Engineer: The target is reactive intermediate/imine deaminase: MKEVLFSKDAPVPIGPYSQAIKTGNLIFLSGQIGINPSTGSLFTTLEEQFHQIMKNIQAILKISNASLDSIIKTTIFITNMSEFPQINDLYKQYFTSSFPARSTVEVSKLPKSALIEIEAIAWAP

The starting nanobody, numbered sequentially along its chain, is: EVQLVESGGGVVQPGRSLRLSCAASGFSVSMAMMHWVRQAPGKGLEWIGNIVGGGFTEYNPSLKSLVTISRDDSTNTLYLQMNSLRAEDTAIYYCARGKAVIYDGTNPYIKADYWGKGTLVTVSS

The two are predicted to dock like this:
């Protein structure tokens, strides 16, 4: 069984992709950038983008009654690895018990010139 | 307050085309996943397809060649174009705002948070 998930409280897809796909107990989320879903505009600073990404992810997970603590894997794409300590400080604020498995990769460009993009996999029985 | 009002139904001869409309209020169709669903006499609900914010559509594979979904963001209106109508296309046609599309083999269906009242299409000579 495959569920195509859609939350009005996260940025609508602007291309040929879904916000998330649920199959069995696994939820695969598309990479999120710091777009305000109400305005469609990207926030300016890394911190603002990070917080909005987590809000977008949370909104999508809520469709399946899952939360940020349901996340088992994240992949973080950044354009400047020197920001890694700040990213760790922001990241740790969003998990209450165990942390997800994680990769962090520096890339040359992200959509809309974003500073950070996060994709996630969640487990929701 | 969210409202969805379908129109354009009626009696139509086989082989003709018909365009149904769904006027939405209380939210922007461009920021939603919008669906068409139909129910033929004595049958269950049949998902026709959807359109998302970027204008991308997805269709029930059994109906894909017979229908086109579009929208007009300036009037906040969703459309269903049906061509070469047959007697088996007789149904009540609903628009809906969705949260998920579930594919369970050959019978896709939706989870929706709001439904219109429907418009009746009768295909008969």
């Amino acid at each position: 069984m495959k569920e195509v998930l859609f939350s009005k409280d996260a940025p609508v897809p602007i291309g040929p992709y879904s916000q998330a796909i649920k199959t069995g107990n696994l939820i695969f989320l598309s990479g999120q950038i710091g777009i305000n879903p109400s305005t469609g505009s990207l926030f300016t600073t890394l911190e603002e983008q990070f917080h909005q990404i987590m809000k977008n992810i949370q909104a999508i997970l809520k469709i399946s009654n899952a939360s940020l603590d349901s996340i088992i894997k994240t992949t973080i794409f950044i354009t400047n690895m020197s920001e890694f300590p700040q990213i760790n400080d922001l990241y740790k604020q969003y998990f209450t018990s165990s942390f997800p498995a994680r990769s962090t990769v520096e890339v040359s460009k992200l959509p809309k010139s974003a500073l950070i993009e996060i994709e996630a996999i969640a487990w929701a029985p | 307050e969210v409202q969805l009002v379908e129109s354009g139904g009626g009696v139509v001869q086989p082989g003709r085309s018909l365009r149904l409309s769904c006027a939405a209020s209380g939210f922007s169709v461009s920021m939603a996943m919008m669906h068409w669903v139909r129910q033929a006499p004595g049958k269950g609900l049949e998902w026709i397809g959807n359109i998302v914010g970027g204008g991308f559509t997805e269709y029930n594979p059994s109906l894909k060649s017979l229908v086109t979904i579009s929208r007009d963001d300036s009037t906040n209106t969703l459309y269903l174009q049906m061509n070469s109508l047959r007697a088996e296309d007789t149904a009540i046609y609903y628009c809906a705002r969705g949260k998920a599309v579930i594919y369970d083999g050959t019978n896709p269906y939706i989870k929706a948070d709001y439904w219109g009242k429907g418009t009746l299409v009768t295909v008969s000579s």

Analyst: All structures and binding outcomes here are computed predictions, not measurements.

Engineer: The binder's Gly54, in CDR2, makes a backbone-to-backbone hydrogen bond with the target's Pro13. Is Gly54Glu affinity-enhancing, affinity-reducing or affinity-neutral?

Analyst: Strongly affinity-enhancing, as predicted, so this mutant becomes the reference, the design that further mutations build on. Glu54 loses that bond and only grazes the target's Pro13 and Ile14, while the binder's Val52 gains contact with the target's Phe6. Replacing flexible glycine may settle the loop into a more useful shape.

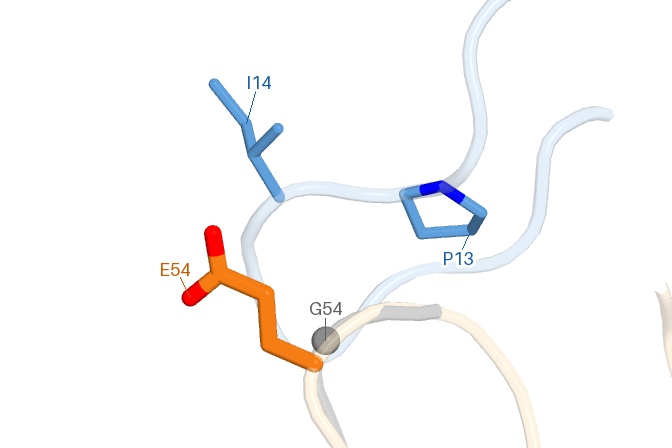
Gly54Glu, with the old residue in gray, the new in orange, and the target's Pro13 and Ile14 in blue. These views use one predicted model apiece and draw its polar contacts as dashes; the discussion ignores those that don't recur across predictions.

Engineer: In CDR3, Ile102 rests against the target's Met1 and Glu3. Does Ile102Tyr bind worse than the reference?

Analyst: Yes, it is predicted to bind far worse, so Ile102 stays. The mutant has no reliable modelled placement on the target. Perhaps the large ring cannot fit where isoleucine does.

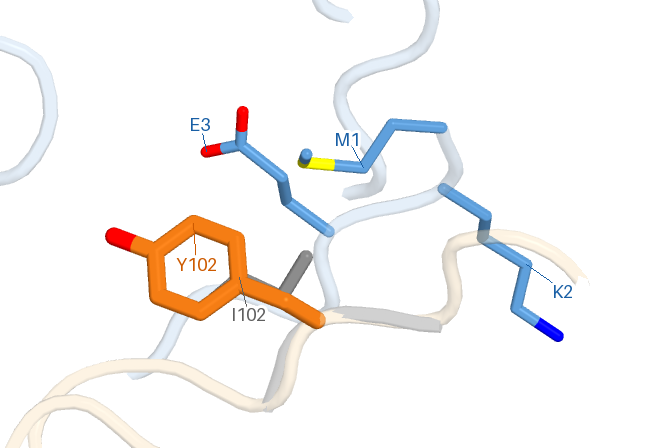
Ile102Tyr beside the target's Met1, Lys2 and Glu3.

Engineer: Met31, in CDR1, lightly contacts the target's Phe6, Lys8, Val12 and Pro37. Which describes Met31Val: a stronger binder than the reference, or a weaker one?

Analyst: A weaker one in the prediction, and it is dropped. Val31 keeps the other light contacts but loses Pro37, suggesting that reach matters here.

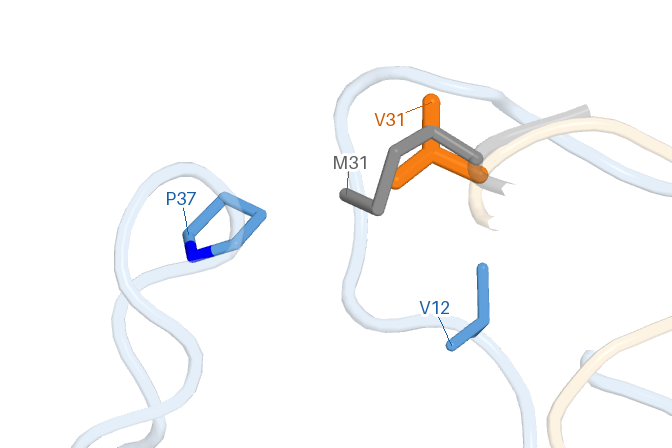
Met31Val with the target's Val12 and Pro37.

Engineer: The binder's Glu54 grazes the target's Pro13 and Ile14. Does Glu54Met weaken or strengthen the grip?

Analyst: Neither; the predicted grip is essentially unchanged, and Glu54 stays. Methionine sits more closely against Ile14, but that extra hydrophobic contact brings no evident gain.

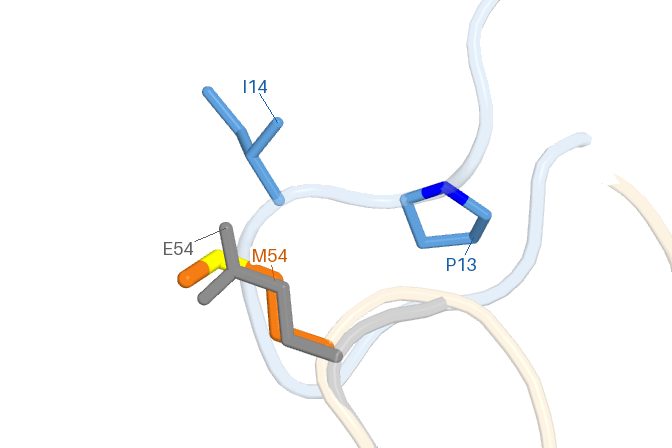
Glu54Met near the target's Pro13 and Ile14.

Engineer: Lys99, in CDR3, shares a backbone hydrogen bond with the target's Phe6 and leans on its Ile63, in a helix. How would you categorise Lys99Gly?

Analyst: Sharply affinity-reducing, by prediction, so it is set aside. The backbone bond survives, but the Ile63 contact disappears. Lysine's long hydrocarbon stem probably supplies useful packing, and glycine may also loosen the loop.

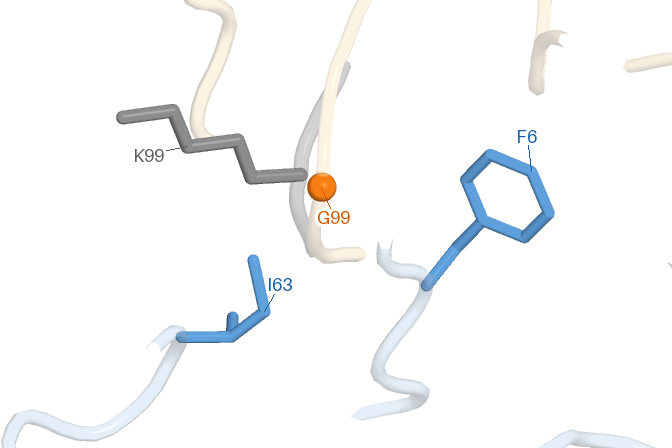
Lys99Gly with the target's Phe6 and Ile63.

Engineer: Tyr103, in CDR3, pairs its backbone with that of the target's Lys2 and lies against Lys2 and Val4, both strand residues. Is binding worse after Tyr103Asp?

Analyst: Yes, computed binding is far worse, and Tyr103 stays. No trustworthy bound arrangement emerges. A short, charged aspartate probably cannot replace the ring's cover over valine and the lysine stem, despite the nearby positive charge.

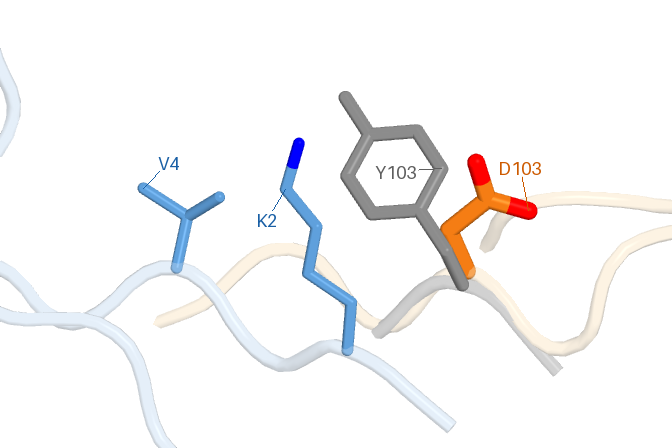
Tyr103Asp beside the target's Lys2 and Val4.

Engineer: One mutant combines Met31Arg in CDR1, Glu58Asp in CDR2 and Thr106Gly in CDR3. Met31 brushes the target's Phe6, Lys8, Val12 and Pro37; the other two make no consistent contact. Is it stronger or weaker than the reference?

Analyst: A stronger binder is predicted, and all three mutations enter the reference. Arg31 meets the target's Ser38 and hydrogen-bonds to its backbone, while Asp58 and Gly106 still have no lasting contact. Arginine's reach and hydrogen-bond donors offer a plausible explanation, but no mutation is isolated, so the credit belongs to the set.

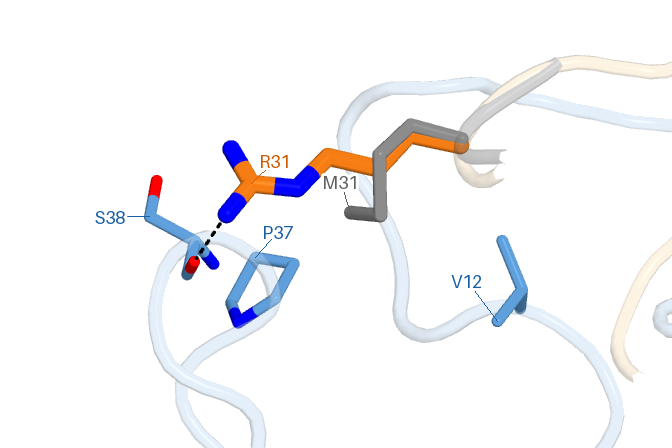
Met31Arg with the target's Val12, Pro37 and Ser38.

Engineer: In this reference, the binder's Glu54 still skims the target's Pro13 and Ile14. Does Glu54Leu loosen or tighten the grip?

Analyst: Neither; the modelled grip is about the same, so Glu54 remains. Leucine nestles against Ile14, as methionine does. With all three performing alike, the advantage over glycine seems to come from having a side chain, rather than from charge or hydrophobicity.

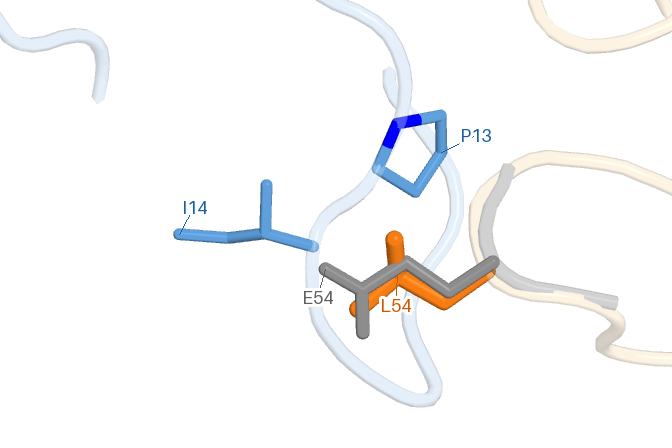
Glu54Leu near the target's Pro13 and Ile14.

Engineer: Met33, in CDR1, presses against the target's Phe6. Is Met33Val affinity-enhancing, affinity-reducing or affinity-neutral?

Analyst: Affinity-reducing, with a large predicted loss, so Met33 stays. The complex is too uncertain to read contacts from. Short, branched valine may fail to reach the ring that flexible methionine fits against.

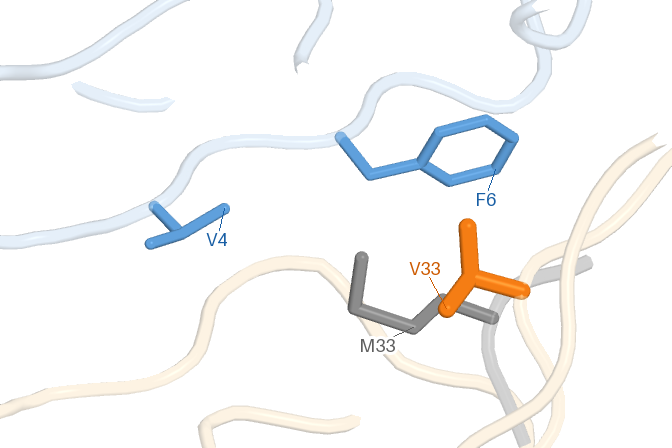
Met33Val with the target's Val4 and Phe6.

Engineer: The binder's Lys99 has its backbone bond to the target's Phe6 and its contact with Ile63. Does Lys99Tyr bind worse than the reference?

Analyst: No, it is predicted to bind better and becomes the reference. Tyr99 keeps the same interactions, so the contacts alone do not explain the gain. Its ring may cover hydrophobic Ile63 better than lysine does, which would also fit the loss with glycine.

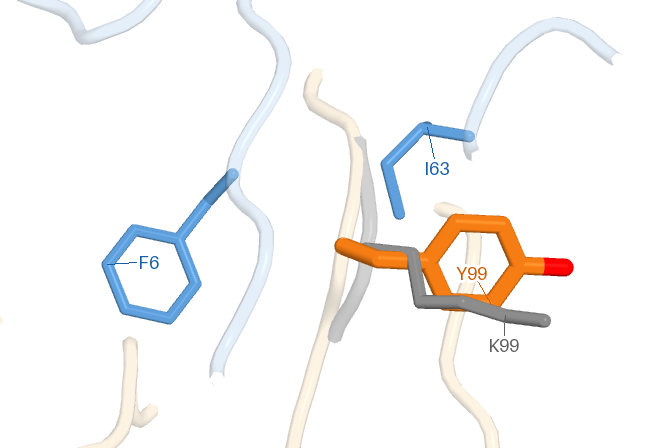
Lys99Tyr beside the target's Phe6 and Ile63.

Engineer: Take Phe56Trp, Arg97Tyr and Tyr103Ala together. In CDR2, Phe56 lies on the target's loop at Ile14, Gly15 and Pro16. In CDR3, Arg97 contacts the target's Lys8, and Tyr103 holds its Lys2 and Val4. Is this a stronger binder or a weaker one?

Analyst: A much weaker one, as computed, and none of the three is kept. There is no dependable picture of the complex. Losing the Tyr103 ring is a reasonable suspect given Tyr103Asp, but either of the other mutations could contribute.

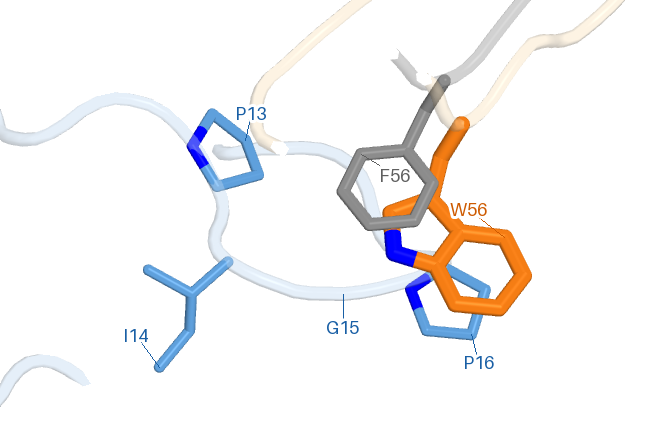
Phe56Trp with the target's Pro13, Ile14, Gly15 and Pro16.

Engineer: Val52, in CDR2, sits against the target's Phe6. Does Val52Thr weaken or strengthen the grip?

Analyst: It weakens the predicted grip, so Val52 stays. Thr52 holds no consistent target contact. Threonine has nearly valine's shape but swaps a methyl for a hydroxyl, which probably suits the nonpolar ring less well.

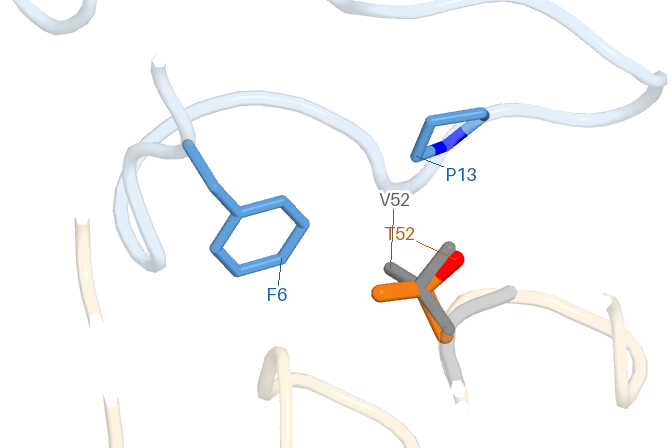
Val52Thr near the target's Phe6 and Pro13.

Engineer: Asp104, in CDR3, contacts the target's Met1. How would you categorise Asp104Leu?

Analyst: Affinity-reducing in the prediction, and it is not kept. Leu104 still contacts Met1, but the salt bridge between the binder's Lys111 and the target's Glu3 is lost. Aspartate may help hold the loop in a shape that allows that pairing.

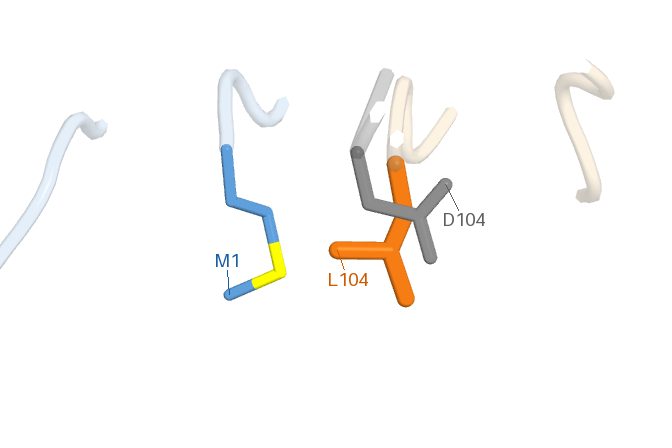
Asp104Leu beside the target's Met1.

Engineer: Ala100, in CDR3, makes only glancing contact with the target's Val4 and Leu5. Is Ala100Trp a worse binder than the reference?

Analyst: Yes, it is expected to bind worse, so Ala100 stays. Tryptophan hydrogen-bonds to the target's Glu3 and spreads over its Glu3, Leu5, Lys22, Ile63 and Ser64, yet the binder's Lys111 loses its salt bridge to Glu3. The bulky ring may disrupt more than its added contacts repay.

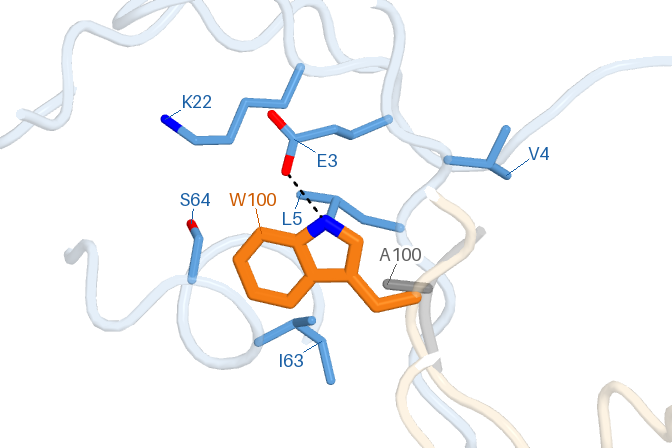
Ala100Trp with the target's Glu3, Val4, Leu5, Lys22, Ile63 and Ser64.

Engineer: The binder's Tyr103 covers the target's Lys2 and Val4 and bonds to the Lys2 backbone. Which describes Tyr103Pro: stronger than the reference, or weaker?

Analyst: Far weaker, by prediction, and Tyr103 remains. How this mutant would sit on the target is unresolved. Proline lacks both the aromatic ring and a backbone amide hydrogen, so it may spoil packing and strand pairing together.

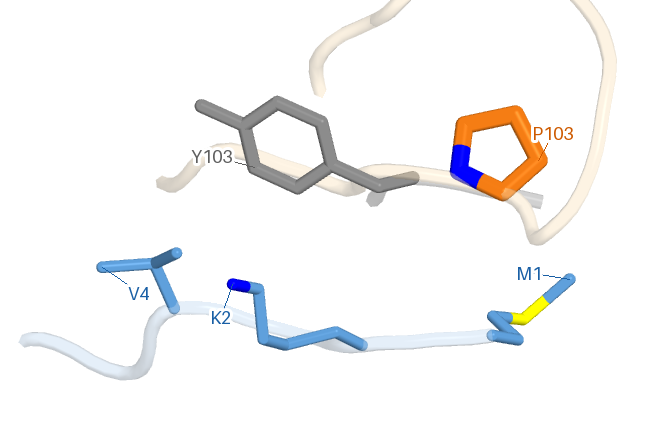
Tyr103Pro near the target's Met1, Lys2 and Val4.

Engineer: Which design ranks highest overall?

Analyst: The one carrying Met31Arg, Gly54Glu, Glu58Asp, Lys99Tyr and Thr106Gly. It is predicted to bind far better than the start, with a confidently modelled interface. Its sequence is: EVQLVESGGGVVQPGRSLRLSCAASGFSVSRAMMHWVRQAPGKGLEWIGNIVGEGFTDYNPSLKSLVTISRDDSTNTLYLQMNSLRAEDTAIYYCARGYAVIYDGGNPYIKADYWGKGTLVTVSS

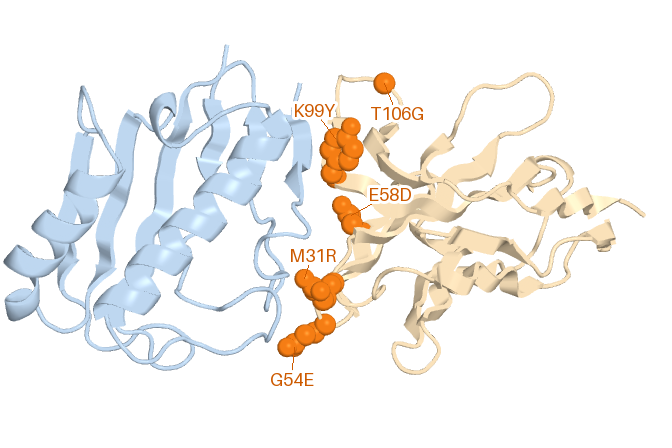
The whole final complex, with the target pale blue, the binder pale orange, and side chains that differ from the start as orange spheres.

Engineer: What does this target want from a binder?

Analyst: The predictions favor a CDR3 that runs along the target's N-terminal strand, with the binder's Tyr99, Val101 and Tyr103 making backbone hydrogen bonds to Phe6, Val4 and Lys2, respectively. Along that stretch they favor aromatic rings at 99 and 103, small alanine at 100 and aliphatic isoleucine at 102. Aspartate at 104 appears to support the salt bridge from the binder's Lys111 to the target's Glu3.

They also favor nonpolar side chains around the target's Phe6, supplied by the binder's Met33 and Val52. The binder's Phe56 covers the target's Ile14 to Pro16, and its Arg97 meets the target's Lys8, though neither is varied alone. Binder position 54 accepts glutamate, methionine or leucine, and 31 seems to prefer a long side chain.

The predictions argue against glycine at 54 or 99, valine at 31 or 33, a polar group at 52, bulky rings at 100 or 102, leucine at 104, and aspartate or proline at 103.